Side-chain substitutions in a nanobody against an Arm DNA-binding domain

The target was an Arm DNA-binding domain-containing protein from Flavobacteriaceae.

Target sequence: MNKHKIRVLFVIALNRIKKNNQAPIYCRITYNKKRKKFSTGIFINPDDWNSKQQIAKPPNKYKNLNTQLSLISQKINEAFLMLQILPNG

Starting nanobody, numbered sequentially: EVQLVESGGGLVQPGGSLRLSCAASGVTSGLNAMGWFRQAPGKGREFVATHQNLLGTERTNYADSVKGRFTISRDNAGNSVYLQMNSLRAEDTAVYYCLFRELVFHLNQILKRYWGQGTQVTVSS

This is the structural model for those sequences.
């Protein structure tokens, strides 16, 4: 039984903000107190990002962006499970 | 792309030992699994052993038929996997394949799987 759980968090890289006030969103994976970040290729105005709720606001403006982030999180969790399962071949 | 190079197969008498190696090139992630499968003539490919590296947390698993006889290990860099095979039996005769899986972070592809071309192990008097 795996006694550690993977955590997926989206973080804004304010130090990489572009001229149009768009900052990149990174996906941060944490497992057993170790971390790794990956670029999502998605950008957001930091004023529109709610880090506690992990969504862009207002939701009707950012429906597509929030859907993309949710799908990335889902795929990461699924891939992590698949990596741990003993393959049947 | 990741490429796998297997070696260490050969002919050995029952009760003997062999050590298989699989070297991966082009690996970039700390979330991966490396392992061994085997295929005997007329049979399907079956699981032998796996080593998972989950950001430094390691796990190994073995098929029941090889527990206590086979040991999987990785080098310090984590890009090569080894299978020490002791107390070999005729039923261990097979082509042994290296499997490598890793999490990669492209929007369209998160988990990749790579197979080696195989190395023959023959256990015969």
């Amino acid at each position: 039984m795996n006694k550690h759980k993977i955590r997926v968090l989206f973080v804004i890289a304010l130090n990489r903000i572009k001229k149009n006030n768009q900052a990149p969103i990174y996906c941060r994976i944490t497992y057993n107190k170790k971390r790794k970040k990956f670029s999502t290729g998605i950008f957001i105005n930091p004023d529109d990002w709610n880090s506690k709720q992990q969504i862009a606001k207002p939701p009707n403006k950012y429906k597509n962006l929030n859907t993309q982030l949710s799908l990335i999180s889902q795929k990461i969790n699924e891939a992590f499970l698949m990596l741990q399962i003993l393959p049947n071949g | 792309e990741v490429q796998l190079v297997e070696s260490g197969g050969g002919l050995v008498q029952p009760g003997g030992s062999l050590r298989l190696s699989c070297a991966a090139s082009g690996v970039t992630s700390g979330l991966n699994a490396m392992g061994w499968f085997r295929q005997a003539p007329g049979k399907g490919r079956e699981f032998v052993a796996t080593h998972q590296n989950l950001l430094g947390t390691e796990r190994t698993n073995y098929a029941d038929s090889v527990k206590g006889r086979f040991t999987i290990s990785r080098d310090n860099a984590g890009n090569s996997v080894y299978l020490q095979m002791n107390s070999l039996r005729a039923e261990d005769t097979a082509v042994y394949y290296c499997l490598f899986r890793e999490l990669v972070f492209h929007l369209n592809q998160i988990l990749k799987r790579y197979w080696g071309q195989g190395t023959q192990v023959t256990v015969s008097s």

All structures and binding outcomes were computed, and none was measured.

1. The first trial combined L31K and R113W in the starting design, the initial template. Binder Leu31 lay against target Phe80, while Arg113 grazed target Gly89. Benchmarked against the template, the variant ranked far lower for predicted binding. It could not be placed reliably, perhaps because a charged lysine suited the aromatic surface poorly.

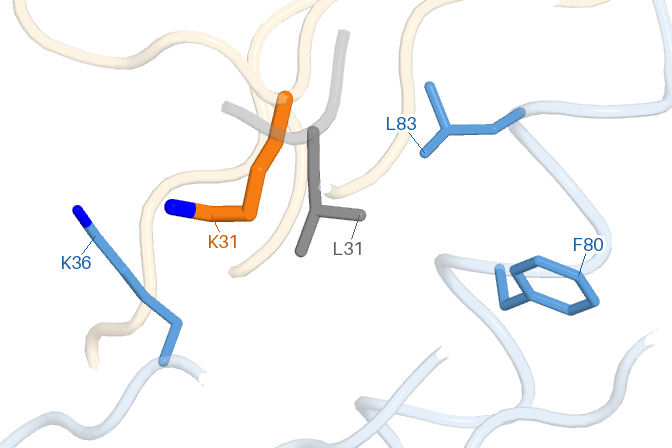
L31K near target Lys36, Phe80 and Leu83, with the old side chain gray, the new one orange and target residues blue. Here and below, any dashes link polar atoms that lie close in one sampled model; only those that persist from model to model count as bonds in the text.

2. G30K was paired with L54W. Binder Gly30 had no steady contact, whereas Leu54 rested on target Tyr31, Phe80, Leu83 and Gln84. With these substitutions, the nanobody likely ranked below the template as a binder. Its position was uncertain, and tryptophan may have been too large for the leucine's site.

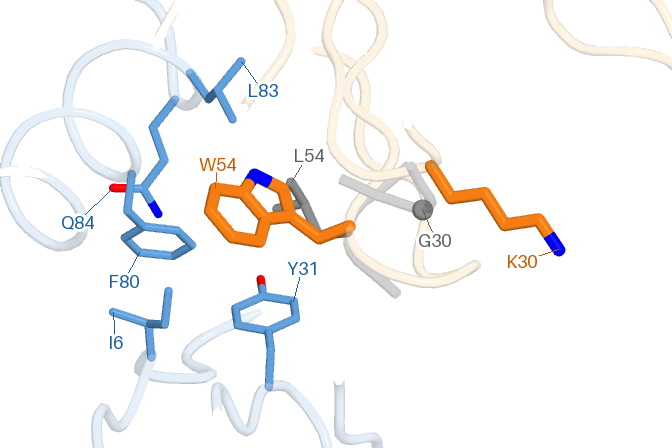
L54W and G30K with target Tyr31, Phe80, Leu83 and Gln84.

3. T28S, L55V, F105W and L111Q came together. Binder Leu55 met target Lys34 and Lys36, Phe105 met target Ile29 and Phe38, Leu111 brushed the target helix, and Thr28 lacked a steady partner. Once they were made, the predicted interaction was severely undermined. No dependable binding mode emerged, and no single cause could be separated out.

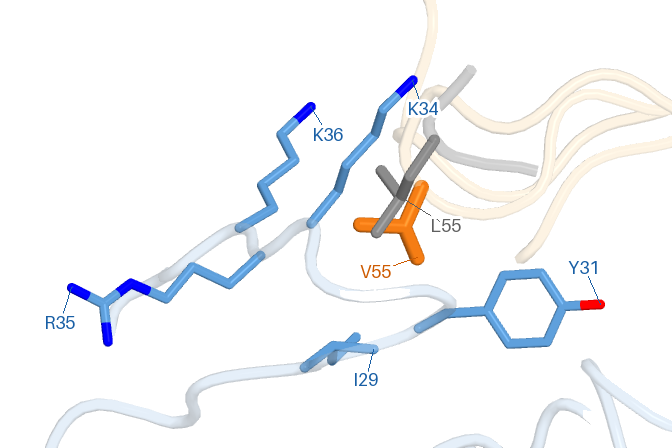
L55V with target Lys34, Arg35 and Lys36.

4. L31I and F105I replaced binder side chains that touched target Phe80 and the target Ile29–Phe38 pair, respectively. The variant was predicted to bind more avidly than the template, and replaced it. Ile31 now reached target Ile29 and Phe38 as well as Phe80, while Ile105 met target Cys27, Phe38 and Ile76. Together, the branched aliphatic chains probably fitted the hydrophobic surface between strands and helix more closely.

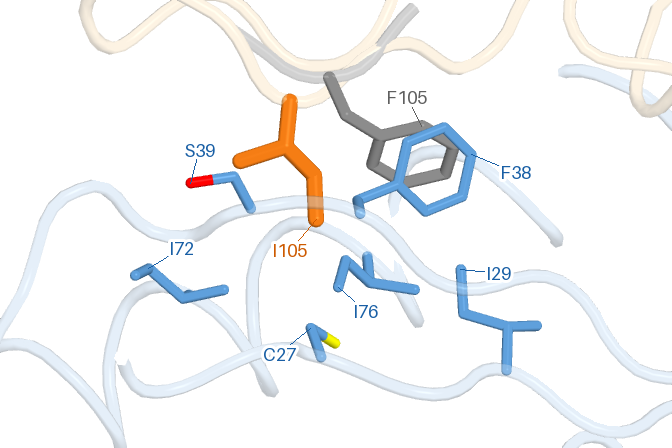
F105I with target Cys27, Ile29, Phe38 and Ile76.

5. T28I accompanied I110V. Binder Thr28 had no steady partner, and Ile110 lay on target Lys75 and Ile76. The pair produced predicted binding about equivalent to that of the template, which was retained. Ile28 gained no lasting contact and Val110 kept both partners, suggesting that isoleucine's extra carbon at 110 was dispensable.

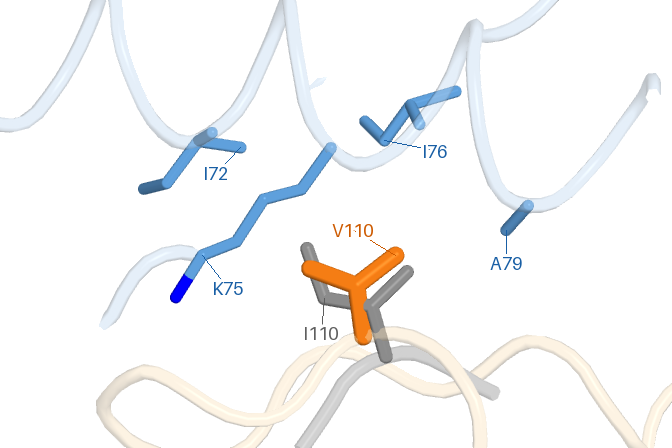
I110V with target Ile72, Lys75, Ile76 and Ala79.

6. T57K was combined with L99Y. Binder Thr57 touched target Tyr31 and hydrogen-bonded to target Asn32, while Leu99 met target Pro87. In this variant, predicted recognition was poorer than in the template. Both new residues kept their neighbours, but Lys57 lacked the hydrogen bond, and binder Arg101 lost one to the backbone of target Met82. These losses may have explained the decline.

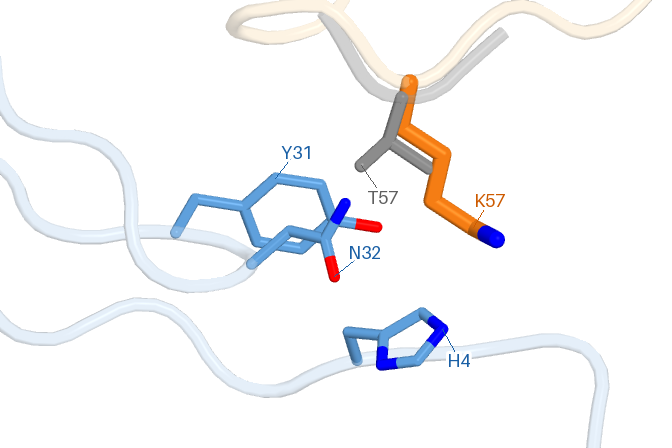
T57K with target His4, Tyr31 and Asn32.

7. N32S and T57S altered binder Asn32, which grazed target Leu83, and Thr57, the partner of target Tyr31 and Asn32. Benchmarked against the template, the variant ranked lower for predicted binding. The contacts, including the hydrogen bond, persisted and did not explain the result.

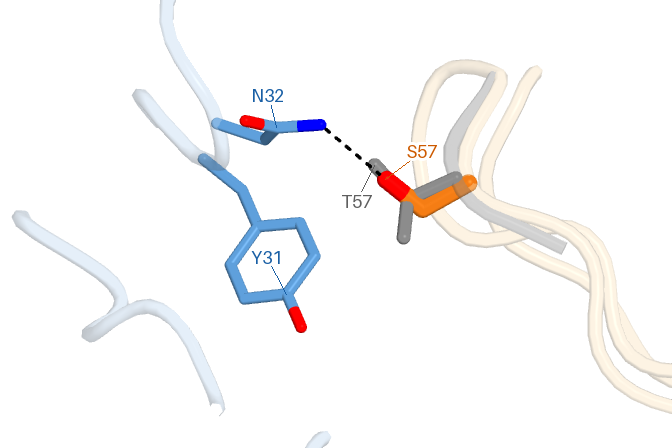
T57S with target Tyr31 and Asn32.

8. Q52A was paired with K112F. Binder Gln52 lay against target Leu83 and Gln84 and hydrogen-bonded to their backbone, while Lys112 had no steady contact. With both substitutions, the nanobody likely ranked above the template as a binder, and it became the new template. Ala52 only skimmed Leu83 and Phe112 found no steady partner. However, binder Asn61 gained a hydrogen bond to the Gln84 backbone and Ile110 reached target Ile72, so the benefit may have been indirect.

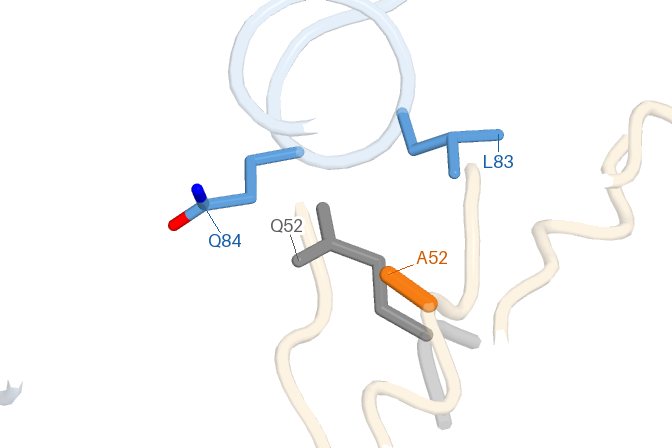
Q52A with target Leu83 and Gln84.

9. I31Y, T50L, A52M and R59L followed. Binder Ile31 bridged target Ile29, Phe38 and Phe80, Arg59 hydrogen-bonded to target Gln84, and Thr50 and Ala52 made only glancing contacts. Once these were replaced, the modelled interaction was greatly weakened. The nanobody shifted, Tyr31 kept only Phe80, and Leu59 lacked the hydrogen bond, although Met52 reached Gln84. Added bulk may have disturbed the fit.

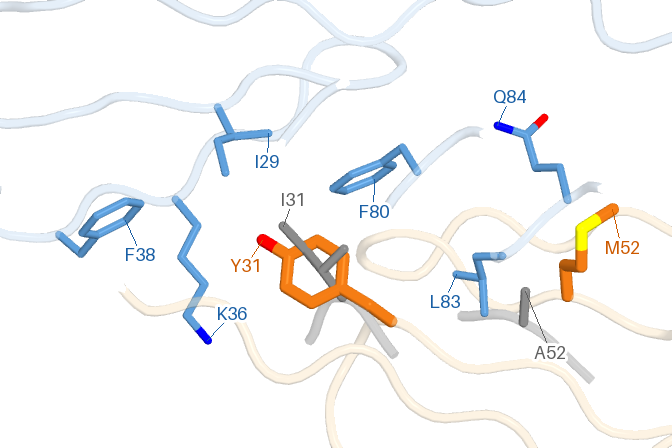
I31Y and A52M with target Ile29, Phe38, Phe80, Leu83 and Gln84.

10. L55Q, L99K, R101Y and L103H were introduced together. Binder Leu55 lay along target Lys34 and Arg35, Leu99 and Arg101 engaged target Leu86 and Gly89, and Leu103 met target Ile29, Phe38 and Ala79. The variant was expected to bind far less avidly than the template. No trustworthy placement was found, plausibly because three leucines at nonpolar contacts had become polar or charged.

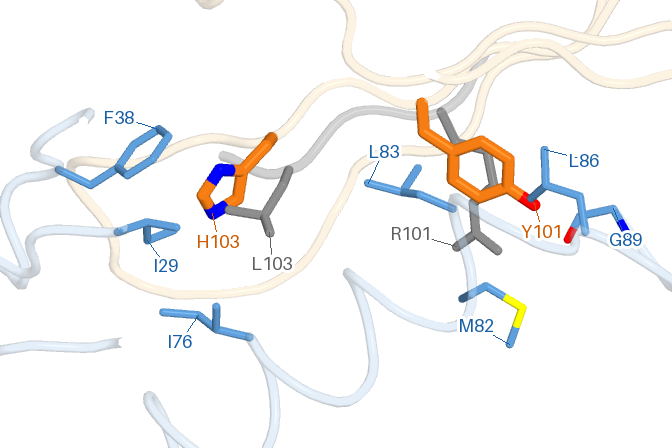
R101Y and L103H, overlaid on the template's pose, with target Ile29, Phe38, Leu86 and Gly89.

11. G30S accompanied I110V. Binder Gly30 lacked a steady contact, and Ile110 touched target Ile72, Lys75 and Ile76. The pair produced roughly equivalent predicted binding, so the template stayed. Ser30 brushed target Lys36. Val110 gave up Ile72, but binder Ile105 picked it up, possibly in compensation.

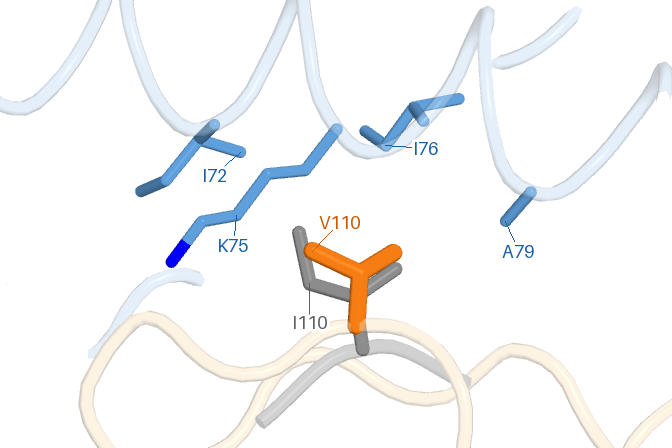
I110V with target Ile72, Lys75 and Ile76.

12. L55Y and R113L replaced binder Leu55, beside target Lys34 and Arg35, and Arg113, which grazed target Gly89. In this variant, predicted recognition was far poorer than in the template. The binding mode was unresolved. A rigid ring may have fitted the long side chains of that target strand less well than leucine did.

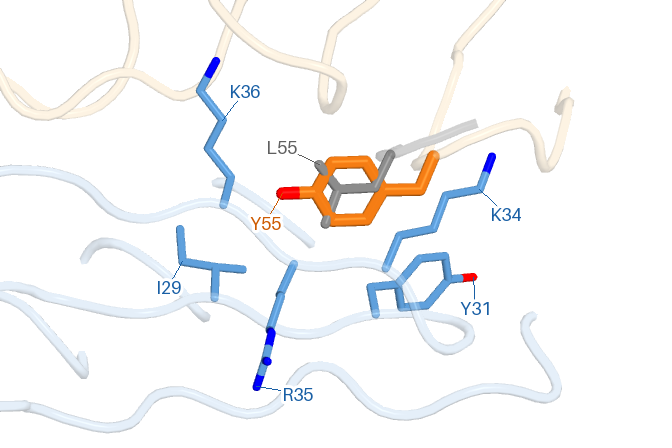
L55Y with target Tyr31, Lys34, Arg35 and Lys36.

13. T50S, R101V, L103V and I110F were combined. Binder Thr50 brushed target Leu86, Arg101 engaged target Leu86 and Gly89, Leu103 met target Ile29, Phe38 and Ala79, and Ile110 spanned target Ile72, Lys75 and Ile76. Benchmarked against the template, the variant ranked far lower for predicted binding. Ser50 met Leu86 and Val101 met target Leu83, but Phe110 lost Ile76 and Val103 lost both strand partners. Valine was perhaps too short at 103.

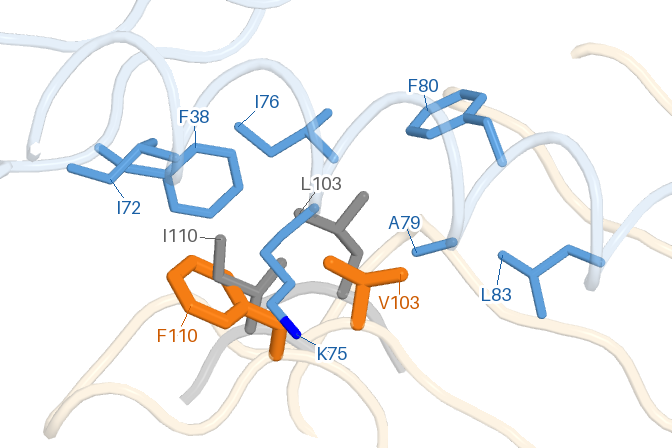
L103V and I110F with target Phe38, Ile72, Lys75, Ile76 and Ala79.

14. T50F, L55S, T57A and L111K came next. Binder Thr50 skimmed target Ile85 and Leu86, Leu55 and Thr57 held the target's Tyr31–Arg35 stretch, and Leu111 covered target Ala79, Met82 and Leu83. With these substitutions, the nanobody likely ranked far below the template as a binder. It had no well-defined position. Losing two leucines and a hydrogen-bonding hydroxyl may have weakened several attachment points at once.

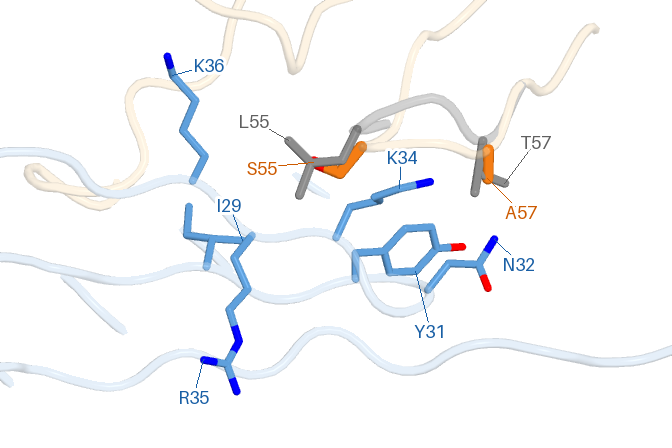
L55S and T57A, overlaid on the template's pose, with target Tyr31, Asn32, Lys34 and Arg35.

15. R101M, L107N, N108G and I110V were made together. Binder Arg101 touched target Leu86 and hydrogen-bonded to the target Gly89 backbone, Leu107 had no steady contact, Asn108 grazed target Lys75, and Ile110 spanned target Ile72, Lys75 and Ile76. The predicted interaction was then strengthened, and the variant became the template. Met101 lay on target Leu83 and Leu86, the Gly108 backbone hydrogen-bonded to Lys75, and binder Ile105 gained target Thr40 and Ile72. Methionine's nonpolar reach and glycine's flexibility may have helped, though neither was tested alone.

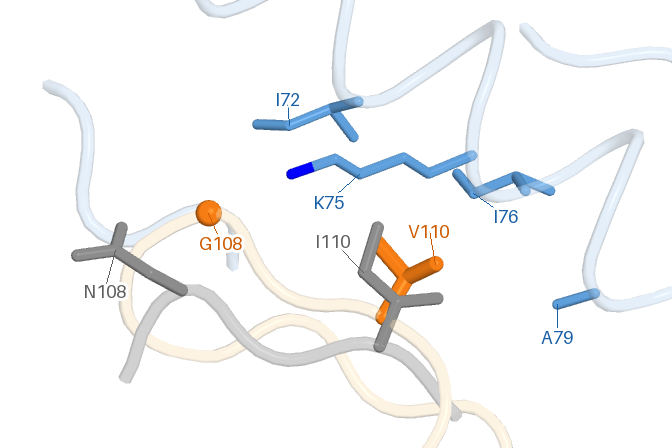
I110V and N108G with target Ile72, Lys75 and Ile76.

16. L103Y and V110R replaced binder Leu103, against target Ile29, and Val110, against target Lys75 and Ile76. The variant was predicted to bind far less avidly than the template. The nanobody moved, Tyr103 met target Ile76 and Ala79, Arg110 had no steady partner, and binder Ile31 lost target Ile29 and Phe38. Ring bulk and a positive charge near Lys75 were both plausible causes.

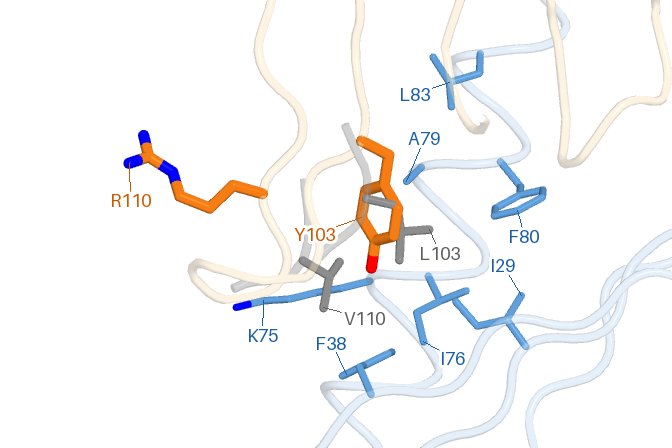
L103Y and V110R with target Ile29, Phe38, Lys75, Ile76 and Ala79.

The best design came from trial 15 and carried L31I, Q52A, R101M, F105I, L107N, N108G, I110V and K112F. Its predicted binding was far better than that of the starting design, with moderate confidence in the modelled interface.

Final sequence: EVQLVESGGGLVQPGGSLRLSCAASGVTSGINAMGWFRQAPGKGREFVATHANLLGTERTNYADSVKGRFTISRDNAGNSVYLQMNSLRAEDTAVYYCLFMELVIHNGQVLFRYWGQGTQVTVSS

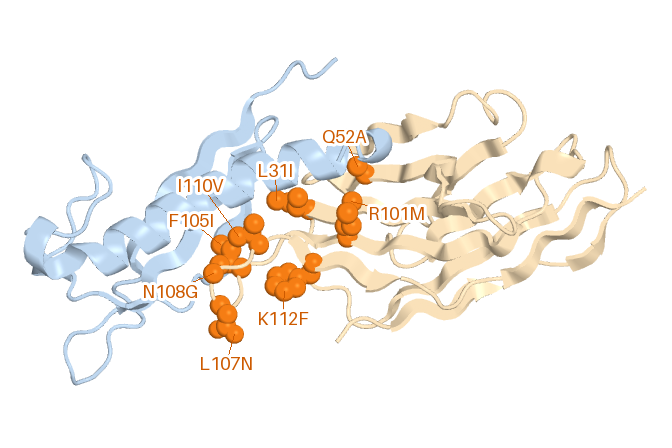
The final complex, with the target pale blue, the binder pale orange and side chains differing from the start as orange spheres.

The predictions favored medium-sized aliphatic side chains over the target's hydrophobic strands and helix, although substitutions always came in groups, so individual preferences remained inferences. Binder Ile31, Leu103 and Ile105 covered the patch around target Cys27, Ile29, Phe38, Ile72 and Phe80. Leu54, Met101 and Leu111 surrounded target Leu83, and either valine or isoleucine at 110 suited target Lys75 and Ile76. At the edges, the predictions favored binder Leu55 beside target Lys34 and Arg35, Thr57 hydrogen-bonded to target Asn32, a small residue at 52, and Gly108 with its backbone bonded to Lys75. They argued against introducing aromatic bulk at 31, 54, 55, 103 or 110, placing charge at 31, 110 or 111, and shortening the leucines at 55 and 103.